# Fitting a helical minibinder to a ferritin surface

The site on ferritin from Akkermansia glycaniphila posed a problem of mixed chemistry. Aromatic and aliphatic side chains lay among charged and polar ones, spread over helices and an N-terminal loop, so a binder had to cover greasy surface while accommodating its polar neighbors.

Target sequence: MLADNPNFNFMMNQTIINSINEQVKLEMDSANLYLSMSSAMHEAGLTGAAHWLRVQYREENDHALRLIDYLIARDAKIVVPAVDAPQYDAKTACEIFELALEHERLVTRSVNNMVALAKQEGDYATEIFLQWYVTEQVEEEQNVTDIIHKLRLARDCGQSLLLIDAELAKRAYVPQASQG

Starting 73-residue minibinder: GLVEFYRSLTPKEQEIFFAASLLLKPEDPESHAFLRKVMIEKFGLSEEKARRLVRYQAEHQEEFRRLRRAGLQ

Predicted complex (target, then binder):
């Protein structure tokens, strides 16, 4: 009876499976980028920024695992990717966070493309699943934008930079189970 | 029971209920809130329908998952 309903036994399209596995790579590359930026801020003496970026590194890995868990739930093949080495010229805190925003915009476009694909293929479960990422990207772009604004207001003032750094140090990592 | 509940749903609601079977963490209030929000804002369900779908999934998730796996044989 339930097995006669095409929506009850819907199999995931291979193109969508491939797209999600590509997103796993993008999220893991993102984690590696944030870890590199964290190291750079630590070397610059901005340990609050380094901490903030280290938390972002952990969250990007959680984003990759959330995609993998979804593939498991759909009985789809998982491809654990090679991760690219970060390459960038950014040096200052402002430049690092501007690069982070540029990167988050790339991720947002990738998420939006996956939503469009899921919609085209009539995969409601994937479309619903991806709404978490859509919402997350709005927040990630806003958070980074707010930090950039503060860093621009600080300009070359070391005291202002150190106050911003102290605020960044307050970021808490929220484990995946609590991110819902 | 579950079979009768599922049959009472529209085809669109059945797809959404299937999605909930994959995504809902029954013990996590934030997971409930996320699914209700998406159901209302993206898929146009009433608040009452969204609450009912999420609650019924939380109560019957393991049974629904077992029936789904059995139907994939």
């Amino acid at each position: 009876m339930l097995a006669d309903n095409p929506n009850f036994n819907f199999m995931m399209n291979q193109t969508i499976i491939n797209s999600i596995n590509e997103q796993v790579k993008l999220e893991m590359d993102s984690a590696n980028l944030y870890l590199s930026m964290s190291s750079a801020m630590h070397e610059a003496g901005l340990t609050g920024a380094a901490h903030w970026l280290r938390v972002q590194y952990r969250e990007e890995n959680d984003h990759a695992l959330r995609l993998i868990d979804y593939l498991i739930a759909r009985d789809a093949k998982i491809v654990v990717p090679a991760v690219d080495a970060p390459q960038y010229d950014a040096k200052t805190a402002c430049e690092i966070f501007e690069l982070a925003l540029e990167h988050e915009r790339l991720v947002t476009r990738s998420v939006n493309n996956m939503v469009a694909l899921a919609k085209q293929e009539g995969d409601y479960a994937t479309e619903i699943f991806l709404q978490w990422y859509v919402t997350e990207q709005v927040e990630e772009e806003q958070n980074v934008t707010d930090i950039i604004h503060k860093l621009r207001l600080a300009r070359d003032c070391g005291q202002s930079l150190l106050l911003i750094d102290a605020e960044l140090a307050k970021r808490a990592y929220v484990p995946q189970a609590s991110q819902g | 029971g579950l079979v009768e509940f599922y049959r009472s749903l529209t085809p669109k609601e059945q797809e959404i209920f299937f999605a909930a079977s994959l995504l809902l963490k029954p013990e996590d209030p934030e997971s409930h809130a996320f699914l209700r929000k998406v159901m209302i804002e993206k898929f146009g369900l009433s608040e009452e329908k969204a609450r009912r779908l999420v609650r019924y999934q939380a109560e019957h998730q393991e049974e629904f998952r077992r029936l789904r796996r059995a139907g994939l044989q």

None of these binders was made or assayed, and all structures and binding effects are computed predictions. Each round made substitutions in the running best, initially the starting design, and was compared with it.

## The binder's outer helices and central contacts

In round 1, the binder with E62D was predicted to match the running best. Neither acid at this helix 4 position made steady contact with the target, which probably explains why shortening it mattered little. The starting design was kept.

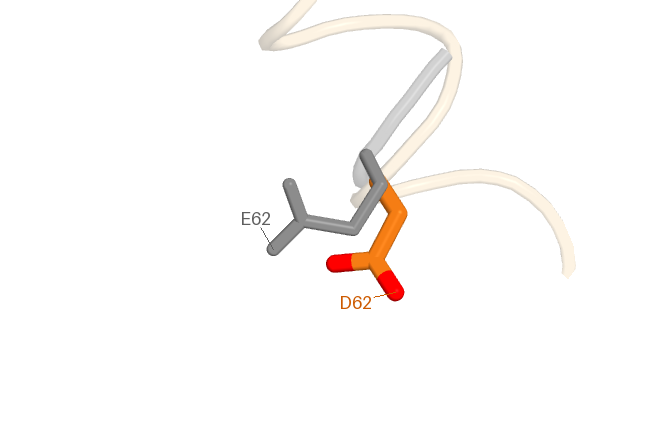
E62D, with no target residue near enough to draw; close-ups show the old side chain in gray, the new in orange and target residues in blue. Throughout, dashed lines are the polar contacts of just the one model drawn; a bond that most other predictions lack is treated as absent in the text.

In round 2, predicted binding with F18L held. On helix 2, the phenylalanine had rested against target A125, whereas leucine met target N7 and F8. Binder Y6 gained a hydrogen bond to target N5, and binder P11 lost its backbone bond to target N7. The exchanges apparently balanced, and F18 stayed.

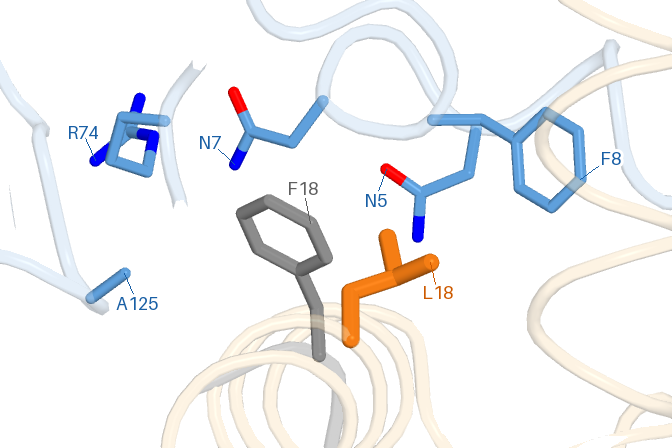
F18L with target N5, N7, F8, R74 and A125.

In round 3, the F34M variant was expected to bind about as well as the running best. Methionine on helix 3 gave up the ring's packing against target Q131 and W132. The pose shifted, and binder Y6 moved from target L2 to P6 and N7, perhaps compensating. The substitution was not kept.

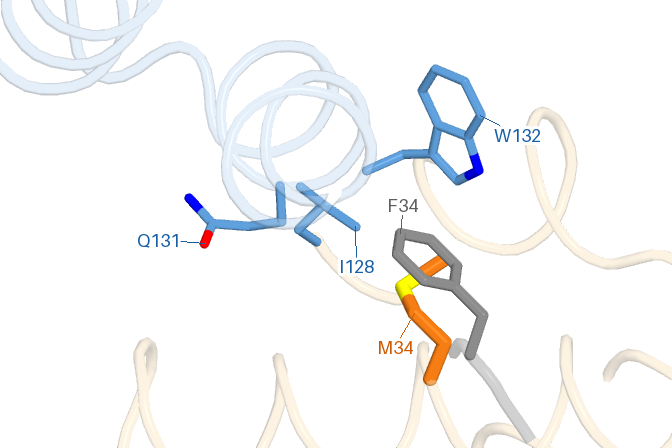
F34M with target I128, Q131 and W132.

In round 4, the binder with L67W was predicted to bind about as avidly as the running best. Leucine on helix 4 had touched target L2, but tryptophan found no steady partner. The pose moved and binder F64 left target F8. These losses did not explain the level result, and L67 stayed.

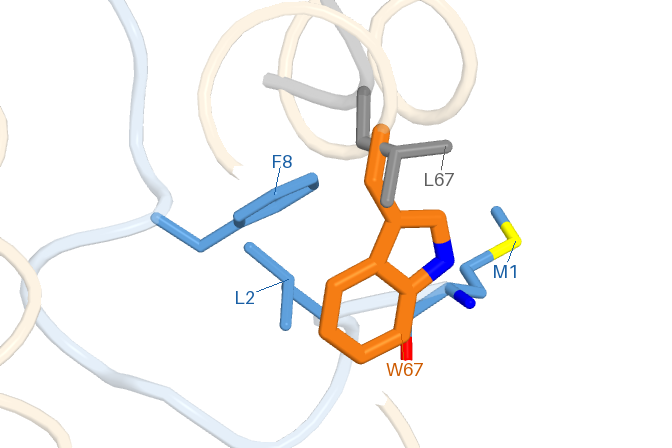
L67W with target M1, L2 and F8.

In round 5, the variant with L22V and L72F kept its predicted affinity. The shorter valine on helix 2 retained target R74 but lost A73, while phenylalanine near the binder's C-terminus met target N9 as leucine had. Neither was carried forward.

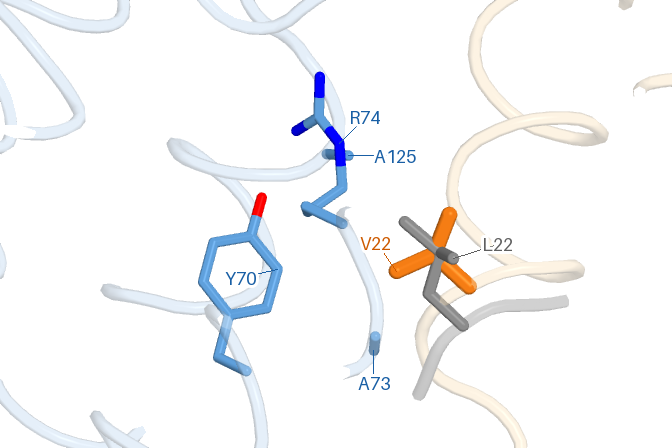
L22V with target Y70, A73, R74 and A125.

In round 6, the binder with R7E and E30K was modelled as matching the running best. Arginine on helix 1 had lain against target M1, while glutamate only grazed M1 and L2. Position 30 on helix 3 had no steady partner with either charge. Both reversals seemed peripheral and were set aside.

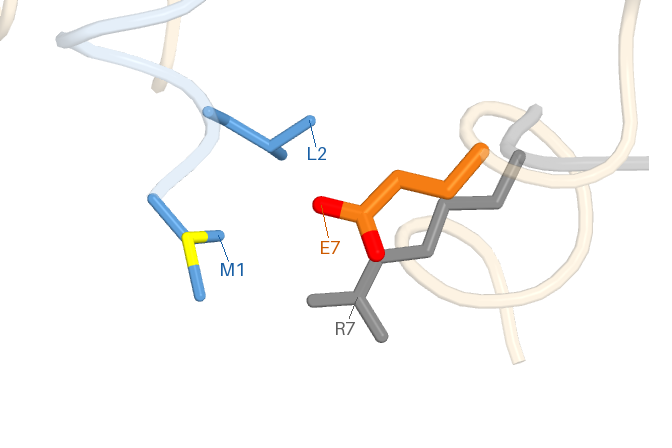
R7E with target M1 and L2.

In round 7, predicted binding with A19G and R68Y improved. Alanine on helix 2 had packed against target A125, whereas glycine only brushed A125 and I128. On helix 4, tyrosine took over arginine's contact with target F8. The pose shifted, and binder E15 left target N7 for F10 and a hydrogen bond to the Y124 backbone, despite approaching the like-charged D123. Glycine may have let the helix settle differently, and tyrosine may have suited its aromatic partner, but their effects were not separated. Both entered the running best.

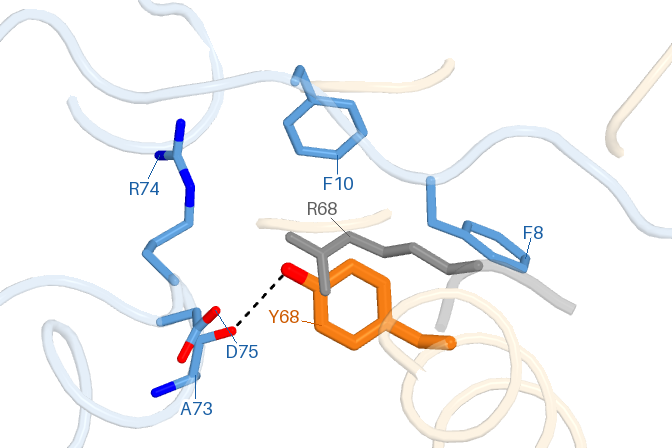
R68Y with target F8, F10, A73, R74 and D75.

## The target helix from Y124 to T135

In round 8, the F34W variant was predicted to bind much more tightly than the running best. Tryptophan preserved the packing against target Q131 and W132 and added a hydrogen bond to T135, while binder E15 picked up target A125. The indole offers a broad face and an NH donor, a combination that phenylalanine and methionine lack and a likely source of the gain. W34 was carried forward.

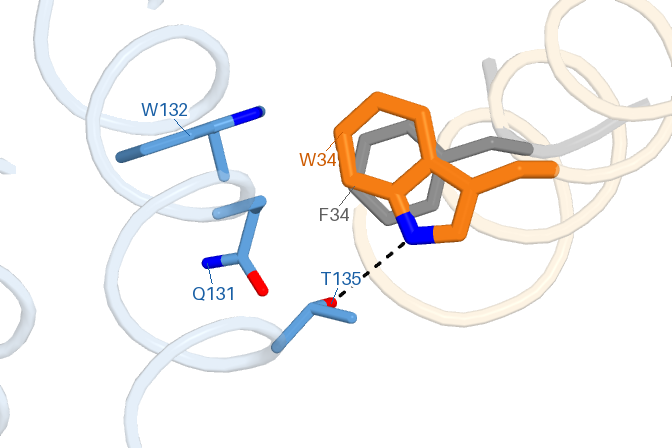
F34W with target Q131, W132 and T135.

In round 9, the binder with I16Y was expected to bind far less avidly than the running best. Isoleucine on helix 2 had only skimmed target Y124 and I128, and tyrosine packed against both. However, binder L35 and V38 lost target I128, and binder K42 lost target Q131. The ring seemed to gain its contacts by crowding out helix 3, and it was dropped.

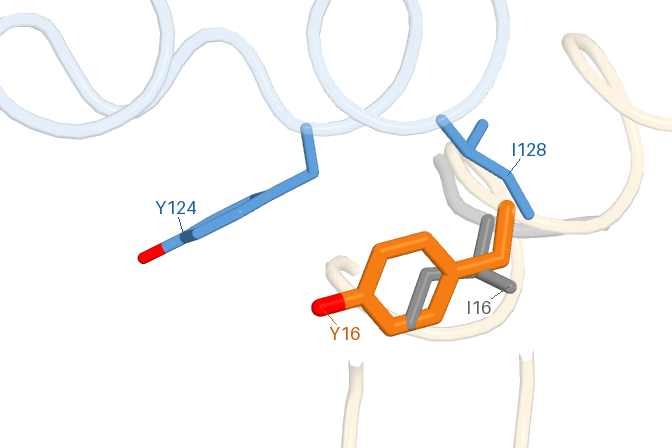
I16Y with target Y124 and I128.

In round 10, the variant with G19L and F43V lost much of its predicted affinity. No reliable pose emerged, so its contacts could not be read. Leucine added bulk facing target A125 and I128, while valine removed the helix 3 ring that had covered target Y124, E127 and I128. Either could have been responsible, and neither was kept.

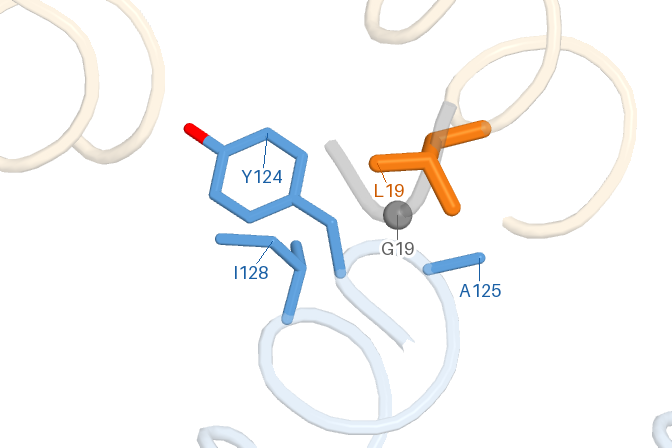
G19L with target Y124, A125 and I128.

In round 11, the binder with K12E and L23F was predicted to fall far short of the running best. On helix 2, glutamate kept lysine's packing against target Y124 and added a hydrogen bond to it. Phenylalanine added target Y70 to leucine's partners, I128 and F129. Yet binder E15 lost target A125 and its bond to the Y124 backbone. Extra acid near target D123 and E127, or a ring too large for its place, might have disturbed the helix. Both were discarded.

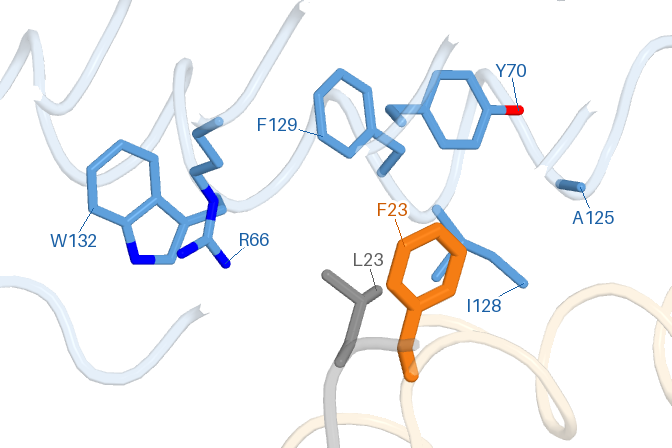
L23F with target R66, Y70, A125, I128, F129 and W132.

## Around target F8, F129 and Q131

In round 12, predicted binding with F64L worsened. Phenylalanine on helix 4 had packed against target F8, which leucine hardly reached. Binder L35 also lost target I128, and binder K42 lost target Q131. The aromatic pairing may have steadied the wider interface in this pose, and F64 stayed.

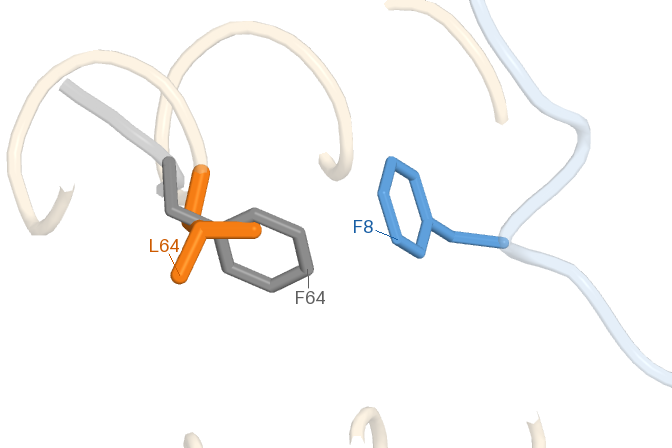
F64L with target F8.

In round 13, the variant with L23I and W34I was expected to bind far less tightly than the running best. It could not be placed with confidence. Leucine had contacted target I128 and F129, and tryptophan Q131, W132 and T135. Given round 8, losing the indole was the likelier cause, though this pair could not establish that. It was not kept.

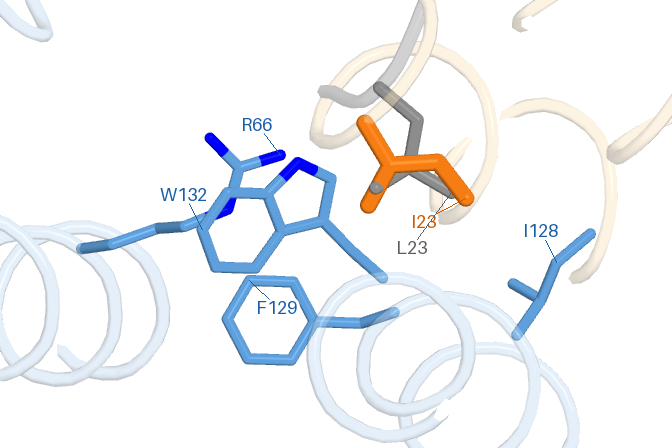
L23I with target R66, I128, F129 and W132.

In round 14, the binder with V3A and G19S was predicted to bind much less avidly than the running best. Again the pose was uncertain. Valine on helix 1 had only grazed target L2, so suspicion fell on the serine, whose hydroxyl would face nonpolar target A125 and I128. The cause was not isolated, and both were dropped.

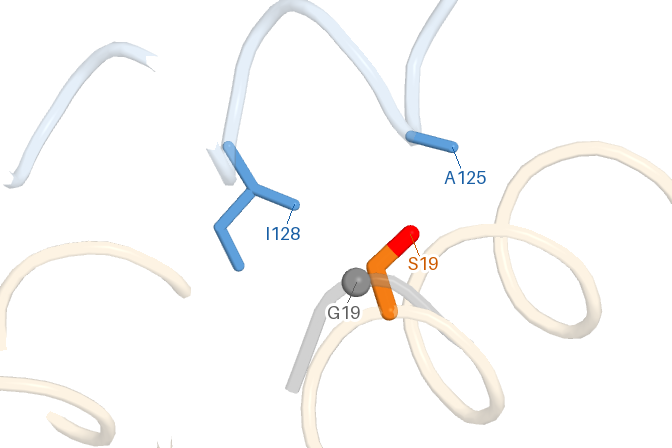
G19S, laid onto the earlier design's pose, with target A125 and I128.

In round 15, the K42S variant lost predicted affinity. Lysine on helix 3 had lain along target Q131, while serine made only glancing contact with E127 and Q131. Lysine's reach, and possibly its charge near target E127, appeared useful, so it stayed.

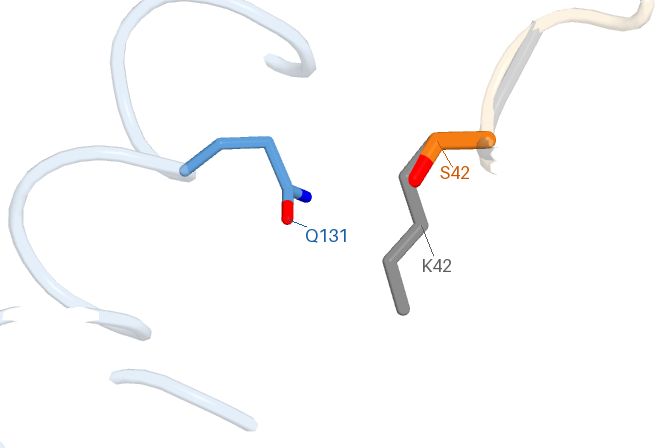
K42S with target Q131.

In round 16, the binder with K42Q and Y68L was predicted to underperform the running best by a wide margin. Glutamine, like serine, scarcely touched target E127 and Q131. Leucine still met target F8, but without tyrosine's flat ring. The larger drop than with K42S suggested a role for that ring, without proving one. Neither was kept.

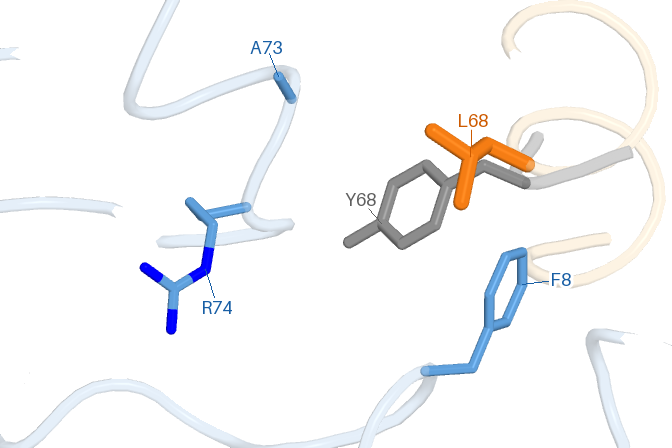
Y68L with target F8, A73 and R74.

In round 17, predicted binding with L22F and L23I improved. Leucine 22 had by then packed against target Y70 and A73. Phenylalanine kept both, added F129 and made a backbone hydrogen bond to R66. Isoleucine 23 retained target I128 and F129 and reached W132. Binder Y68 gained target A73, while binder F18 lost it and binder K42 lost target Q131. Together, the substitutions seemed to fill the aromatic patch more completely, and both were kept. Isoleucine's place in this variant also pointed to W34I as the problem in round 13.

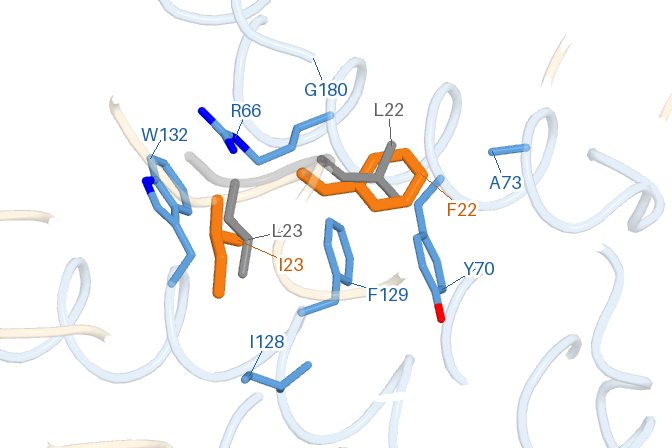
L22F and L23I with target R66, Y70, A73, I128, F129, W132 and G180.

## What the site asked of a binder

The best design overall carried A19G, L22F, L23I, W34 in place of F34, and R68Y. It had a confidently modelled interface and was predicted to bind far better than the start.

Final sequence: GLVEFYRSLTPKEQEIFFGASFILKPEDPESHAWLRKVMIEKFGLSEEKARRLVRYQAEHQEEFRRLYRAGLQ

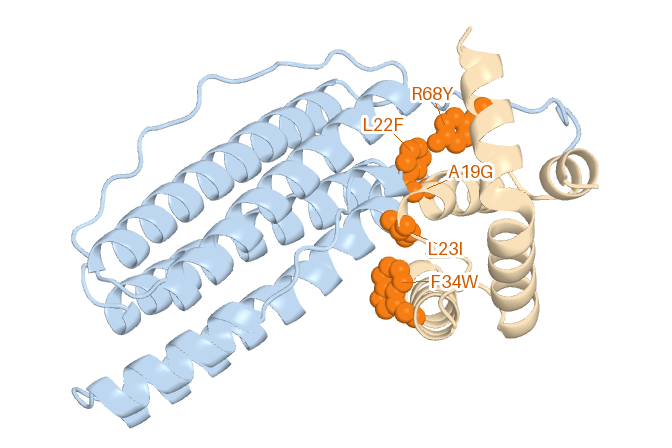
The final complex, with the target in pale blue, the binder in pale orange and side chains that differ from the start as orange spheres.

The predictions favored a nonpolar core over target Y70, A73, I128, F129 and W132. Binder F22 and I23 served there as a ring beside a branched aliphatic chain, with L35, V38, M39 and F43 gathered around target I128. The clearest single preference was tryptophan at binder position 34, packing against target Q131 and W132 and hydrogen bonding to T135. At the loop, the models favored aromatic F64, and probably Y68, against target F8. They also preferred a long lysine at binder position 42, although its contact with target Q131 did not persist in the final design.

The predictions argued against a bulky ring at binder position 16 and against giving up the side chains at 42 and 64 for shorter ones. On the weaker evidence of paired substitutions, they favored keeping position 19 very small, retaining the rings at 34 and 43, and avoiding K12E together with L23F. Added contacts did not guarantee better predicted binding when neighboring residues lost their own.